The target was a bacterial nucleotidyltransferase with the sequence: MERLRLRYTDAKRALDTLKEILEKPFSIVVRDATIQRFEYTFEALWKFLKEYLKEQEGIISNSPKTCFRDAFSAGLLSEEEAVKFLEMTDDRNMTAHTYNENVAQILYKRINEHSVFMERLMQNIEKKWKLQG

The starting binder was a 120-residue nanobody (VHH) with the sequence: EVQLAESGGGLVEPGGSLRLSCAASGRTSSILLMGWGRQAPGKQRELVATISRVGYALYVDSVKGRFTISRDNAKNTVYLQMNSLKPEDTAVYYCNANRRLGDGSQEESWGQGTQVTVSS

The predicted pose of the binder on its target:
Amino acid sequence: MERLRLRYTDAKRALDTLKEILEKPFSIVVRDATIQRFEYTFEALWKFLKEYLKEQEGIISNSPKTCFRDAFSAGLLSEEEAVKFLEMTDDRNMTAHTYNENVAQILYKRINEHSVFMERLMQNIEKKWKLQG
Amino acid sequence: EVQLAESGGGLVEPGGSLRLSCAASGRTSSILLMGWGRQAPGKQRELVATISRVGYALYVDSVKGRFTISRDNAKNTVYLQMNSLKPEDTAVYYCNANRRLGDGSQEESWGQGTQVTVSS
Repeated sequence: MERLRLRYTDAKRALDTLKEILEKPFSIVVRDATIQRFEYTFEALWKFLKEYLKEQEGIISNSPKTCFRDAFSAGLLSEEEAVKFLEMTDDRNMTAHTYNENVAQILYKRINEHSVFMERLMQNIEKKWKLQG
Repeated sequence: EVQLAESGGGLVEPGGSLRLSCAASGRTSSILLMGWGRQAPGKQRELVATISRVGYALYVDSVKGRFTISRDNAKNTVYLQMNSLKPEDTAVYYCNANRRLGDGSQEESWGQGTQVTVSS
């Protein structure tokens, strides 16, 4: 329970920083910071989801993709949302190559949509967590 | 140096399919990204798709869902499966490779290009 609350707080704070920078006009500095915030928000979010599934659903998931598939099975994600999170996982892995300007630009254009789905997942978890408590 | 050789271009009707191939030779062990760009008449070359050494792919929105990039590391070859082709896909398609040099800088290589024409 205390670890789950810490994971929740970390994920919420990370998502807030990502949402904040998405409101700023484009520059190469803003783009690169947006990608970095996407990176750590993705990590915080899937680790929160992993802890939630373990503590509240009895499901152990050992990778981001299995975690999002298990979230679909647990009713936290629709089929469409699960597909988006699997694609988001691939985009997260491609952040290692943002030294390539084309990769950085393509990822940047997608992160706003990713943040919308991240917020929906947070809300879905919050709703289900409240109903259990 | 990296040398890139494309093949598989041609003329196809709208809705048709083509598969492009590109073989890399030379200093291939340092290649991190392989991919495809395209240049339509009167336009600048744009990236279409790229794939990492471990198989993570990235596509521009205009081809996502229709094109699939894949990579055979043992053959140093990248493929582009193009389905549901549209006249707007008509372009010269260029193979692309990005390698990292010892000093941390990157080197980009482009092939000679292969023509893809989508026309009834």

The site comprised the target's helical residues E87, D90, D91, N93, M94, H97, N102, V103, I106, L107 and R110 and its loop residues Y99 and N100. Numbering ran sequentially along each chain and followed no antibody scheme. All structures and outcomes were computed, and none was checked by experiment. Each mutant was made from, and compared with, the best design up to that point, called the template.

S52R, in CDR2, came out behind the starting design in the prediction. It exchanged a small hydroxyl side chain for a long, positively charged one. Neither binder could be placed reliably on the target, so no contact explained the difference.

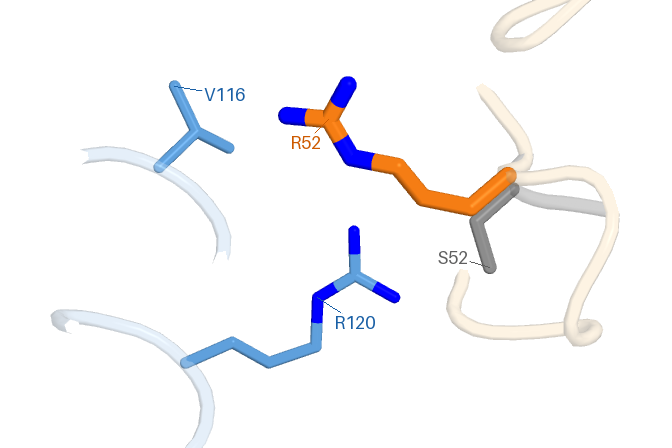
S52R near target V116 and R120, with the old binder laid onto the mutant's pose (old side chain gray, new side chain orange, target residues blue). Each close-up shows one of several predicted models, with close polar atoms joined by dashes; the text follows the consensus of the predictions, so the two can differ.

A57L/Y59L, also in CDR2, was expected to help and became the template. The previously uncertain model now settled on a binding mode, in which L57 grazed target D90 and M94 and the backbone of L59 formed a hydrogen bond with target R110. This mutant alone could not show which leucine was responsible.

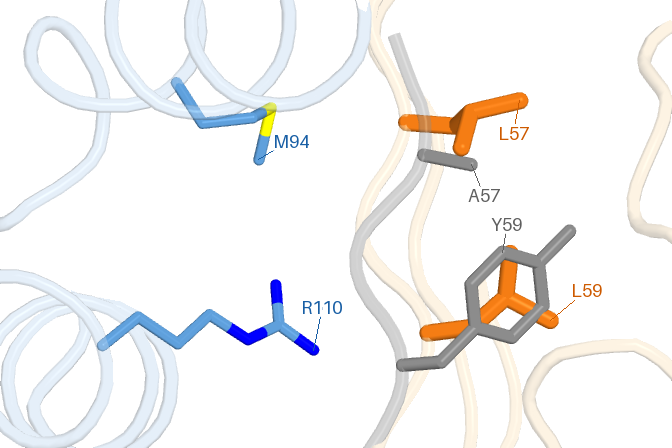
A57L/Y59L with target M94 and R110.

S52N fell far behind the template in the prediction. The serine had rested against target H97, whereas the asparagine mutant had no dependable placement. A larger, neutral amide seemed to be a poor match for the space beside the histidine ring.

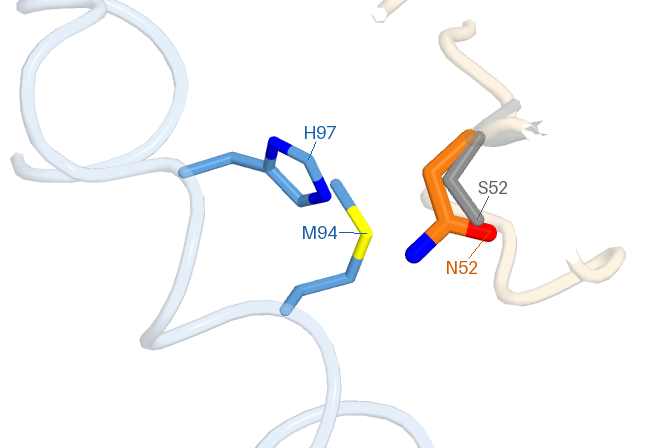
S52N laid onto the template's pose, with target M94 and H97.

L32V, in CDR1, was expected to hurt. L32 had lain against the ring of target Y99, and with valine the binding mode became uncertain. Valine is also nonpolar but is shorter and branches closer to the backbone, so it may have lacked the necessary reach.

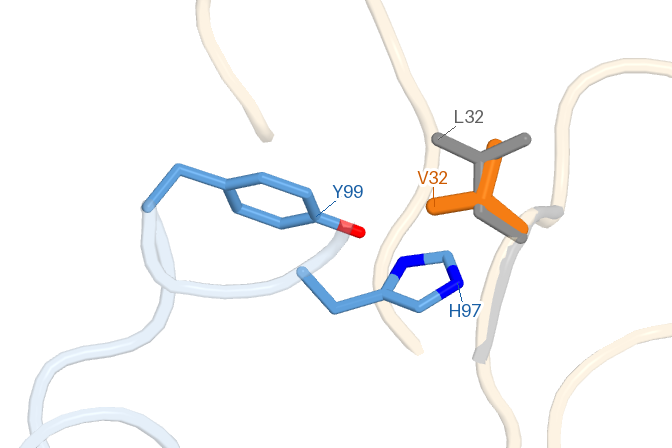
L32V laid onto the template's pose, with target H97 and Y99.

The prediction put the CDR3 mutant N98D/R100N far behind. In the template, binder N98 had only brushed target N100, and binder R100 had no consistent partner; the mutant could not be positioned with confidence. Both substitutions made the loop more negative, but their effects could not be separated, and such sparse contacts did not explain so large a loss.

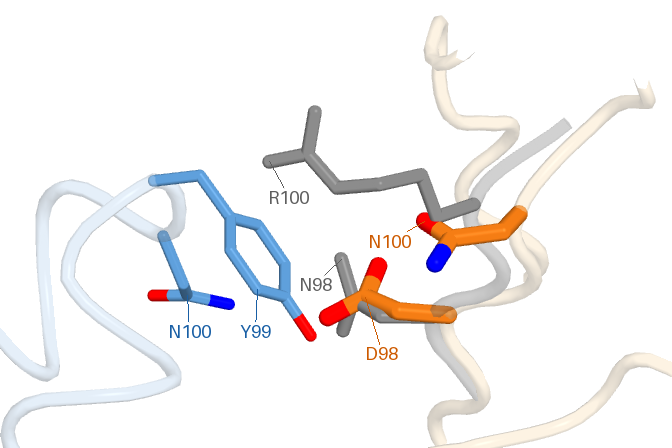
N98D/R100N laid onto the template's pose, with target Y99 and N100.

Y56A, in CDR2, was expected to hurt severely. The tyrosine had packed against target N93 and M94, and cutting it back to a methyl group left no well-defined complex. Its broad ring probably covered this part of the helix in a way alanine could not.

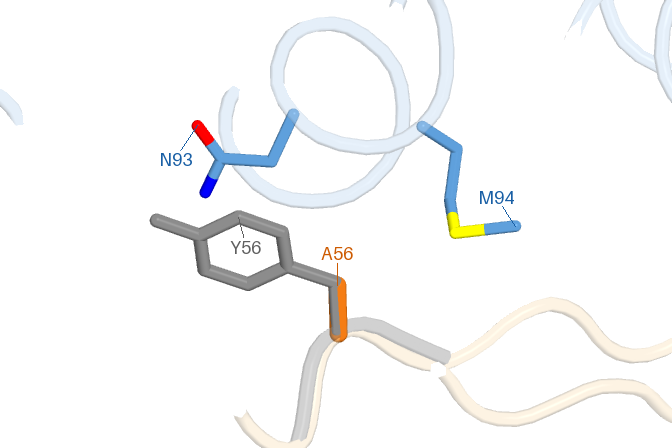
Y56A laid onto the template's pose, with target N93 and M94.

Q106Y, in CDR3, came out ahead in the prediction and was carried forward. Both side chains contacted target Y99, but an aromatic ring plausibly made a better partner for it than a flexible amide. The surrounding interface also grew: binder N98 now packed against target Y99, and binder E108 gained a hydrogen bond to target N100.

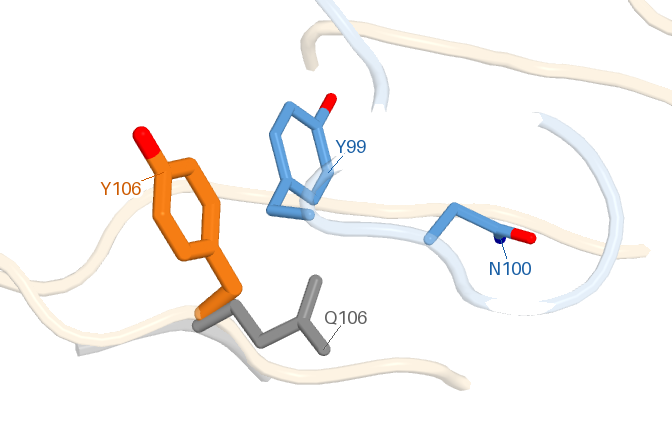
Q106Y with target Y99 and N100.

Y106R, at the same position, was expected to hurt, and the tyrosine stayed. Arginine still lay against target Y99, but the contacts just gained by binder N98 and E108 disappeared. Touching Y99 was therefore apparently not enough, and the tyrosine may also have held its CDR3 neighbours against the target loop.

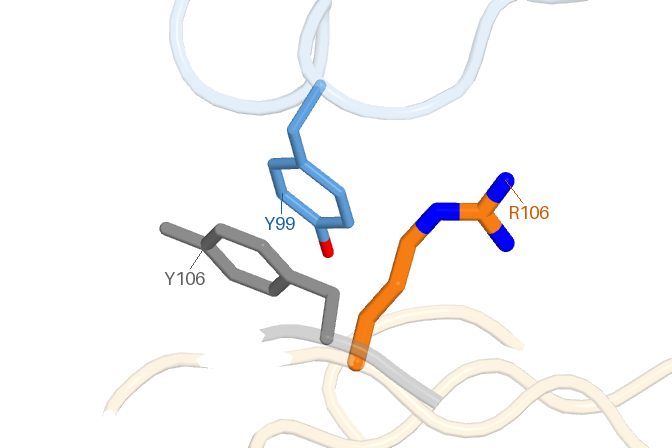
Y106R with target Y99.

S52D moved the design ahead in the prediction and joined the template. Aspartate kept the packing that serine had made against target H97 and added a hydrogen bond to it. Since the similarly sized asparagine and the positive arginine had both lost ground on earlier templates, the negative charge was the likely advantage. A carboxylate readily accepts a hydrogen bond from a histidine ring.

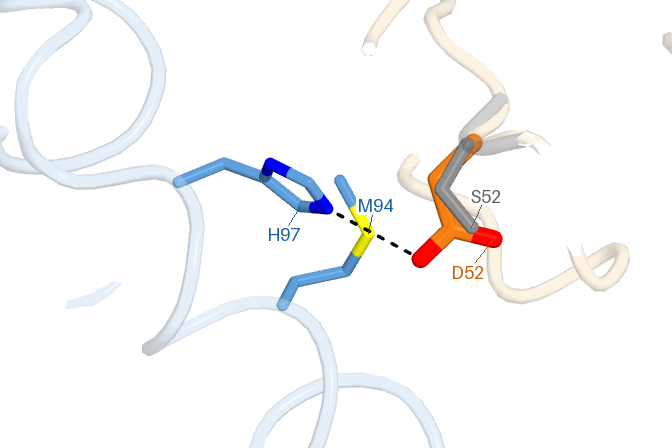
S52D with target M94 and H97.

L58E, in CDR2, was expected to hurt greatly. The leucine had sat in a hydrophobic patch formed by target M94, V103, I106 and L107, and with glutamate no reliable binding mode remained. Burying a charge among these side chains would be costly, and the nearby target D90 and D91 may have added repulsion.

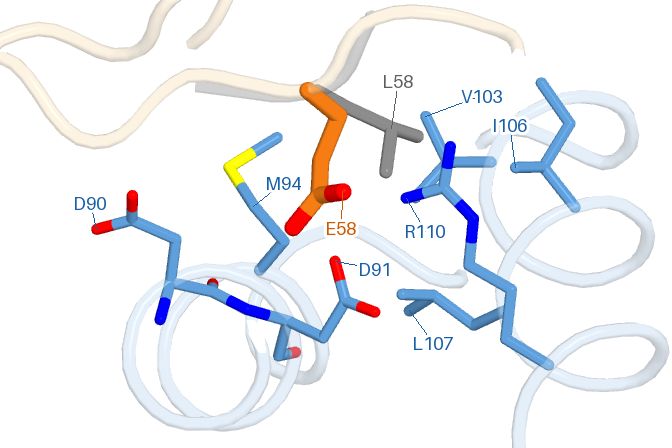
L58E laid onto the template's pose, with target D90, D91, M94, V103, I106, L107 and R110.

L59Y, which restored the starting residue, came out behind in the prediction. The hydrogen bond to target R110 persisted, consistent with its being made by the backbone, but binder V60 lost its packing against target I106. This isolated a benefit of leucine at position 59, perhaps an indirect one that let the adjacent segment sit closer to the helix.

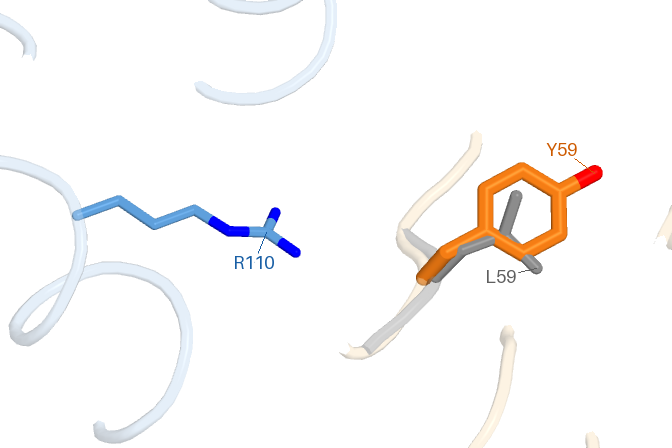
L59Y with target R110.

D52S/Y106P was expected to hurt badly. S52 still touched target H97 but made no hydrogen bond to it, undoing the earlier gain, while P106 remained against target Y99. Proline lacks an aromatic ring and restricts the backbone, which may have added to the loss, although it was not tested alone.

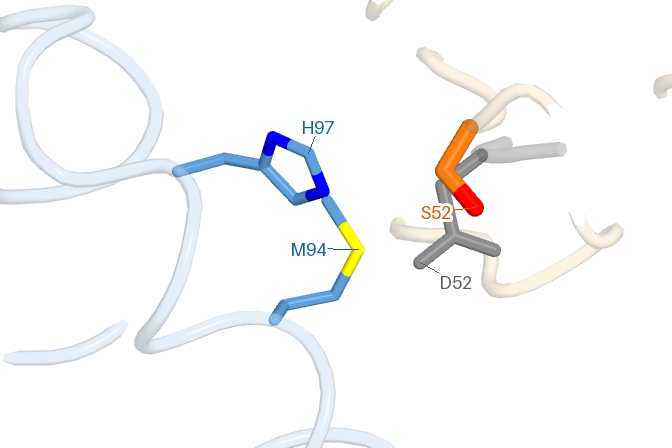
The D52S substitution of D52S/Y106P, with target M94 and H97.

V54A, in CDR2, came out about level in the prediction and was not retained. Neither valine nor alanine made a lasting contact with the target, which probably accounted for the tolerance. Binder Y56 lost its packing against target M94 without evident cost.

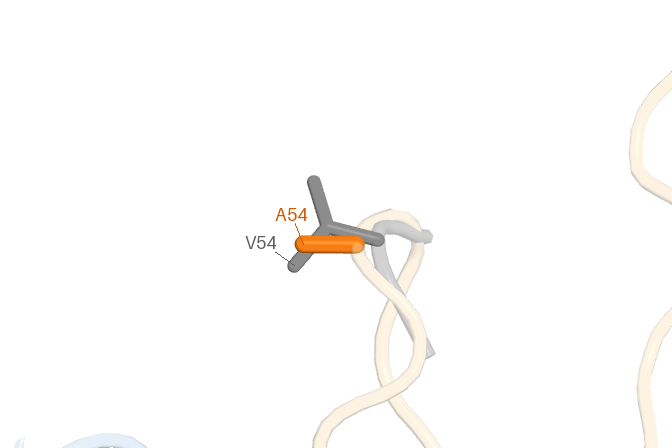
V54A, with no target residue close enough to be drawn.

With L33Y, in CDR1, the design dropped far behind in the prediction. Leucine had contacted only target H97, whereas tyrosine reached target H97, Y99 and N100 and hydrogen-bonded to N100. However, binder N98 lost its own hydrogen bond to that residue. The larger side chain may have disturbed an arrangement worth more than the contacts it added.

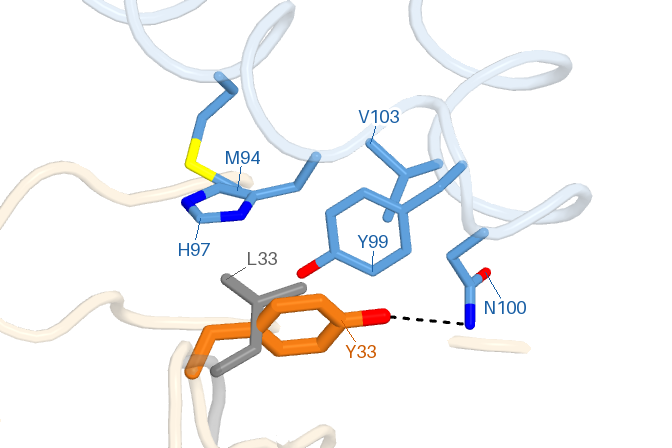
L33Y with target M94, H97, Y99, N100 and V103.

L33Q/N96S, spanning CDR1 and CDR3, was expected to hurt markedly. Q33 stayed against target H97 and added a hydrogen bond to target N100, while S96 lost the asparagine's marginal contact with N100. Elsewhere, binder Y56, L58 and V60 lost packing against target M94, V103 and I106, respectively, suggesting a shift away from the hydrophobic patch. Neither substitution could be blamed alone, but a new hydrogen bond from position 33 had again accompanied a large loss.

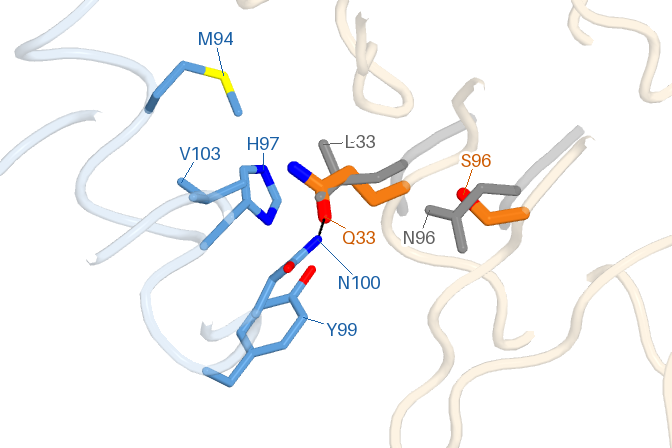
L33Q/N96S with target M94, H97, Y99, N100 and V103.

D52S/L59Y, restoring two starting residues, came out far behind in the prediction. S52 made no hydrogen bond to target H97 and scarcely reached it. Y59 lost the backbone hydrogen bond to target R110 and only skimmed that residue and target I106. Each starting residue had been the poorer choice in a single comparison, and together they appeared to loosen CDR2 at two points.

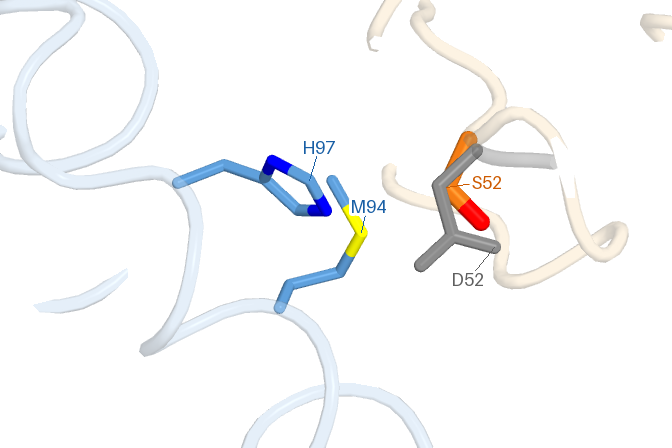
The D52S substitution of D52S/L59Y, with target M94 and H97.

The best design overall was S52D/A57L/Y59L/Q106Y. It came out far ahead of the starting design in the prediction, although its interface was modelled with only moderate confidence. Its sequence was: EVQLAESGGGLVEPGGSLRLSCAASGRTSSILLMGWGRQAPGKQRELVATIDRVGYLLLVDSVKGRFTISRDNAKNTVYLQMNSLKPEDTAVYYCNANRRLGDGSYEESWGQGTQVTVSS

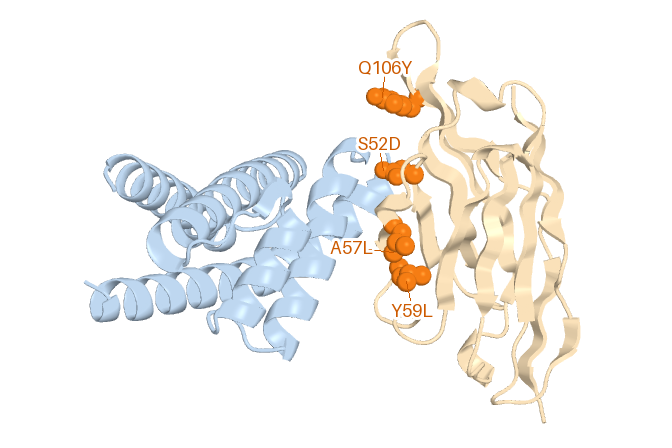
The whole final complex, with the target pale blue, the binder pale orange and the side chains that differ from the start shown as orange spheres.

Against this target, the predictions favored a nonpolar core with polar contacts around it. The core relied on a hydrophobic binder L58 against target M94, V103, I106 and L107, and an aromatic Y56 over target D90, N93 and M94. Target H97 was best served by an acidic D52 and an aliphatic L33. The target's Y99–N100 loop favored leucine at binder position 32 and tyrosine at 106, with binder N98 and E108 supplying hydrogen bonds. Leucine was preferred to tyrosine at position 59, while the contribution of L57 was never isolated. The framework added contacts that no substitution tested: L47 and V60 lay against target I106, and D61 and K64 formed salt bridges with target R110 and E87, respectively, although K64 also sat near the like-charged R110.

The predictions disfavored an acidic residue at binder position 58, smaller side chains at 32 and 56, asparagine or arginine at 52, arginine at 106 and a bulky polar residue at 33. They rewarded an added hydrogen bond where the existing contacts survived, and went against mutants that gained one while losing contacts elsewhere.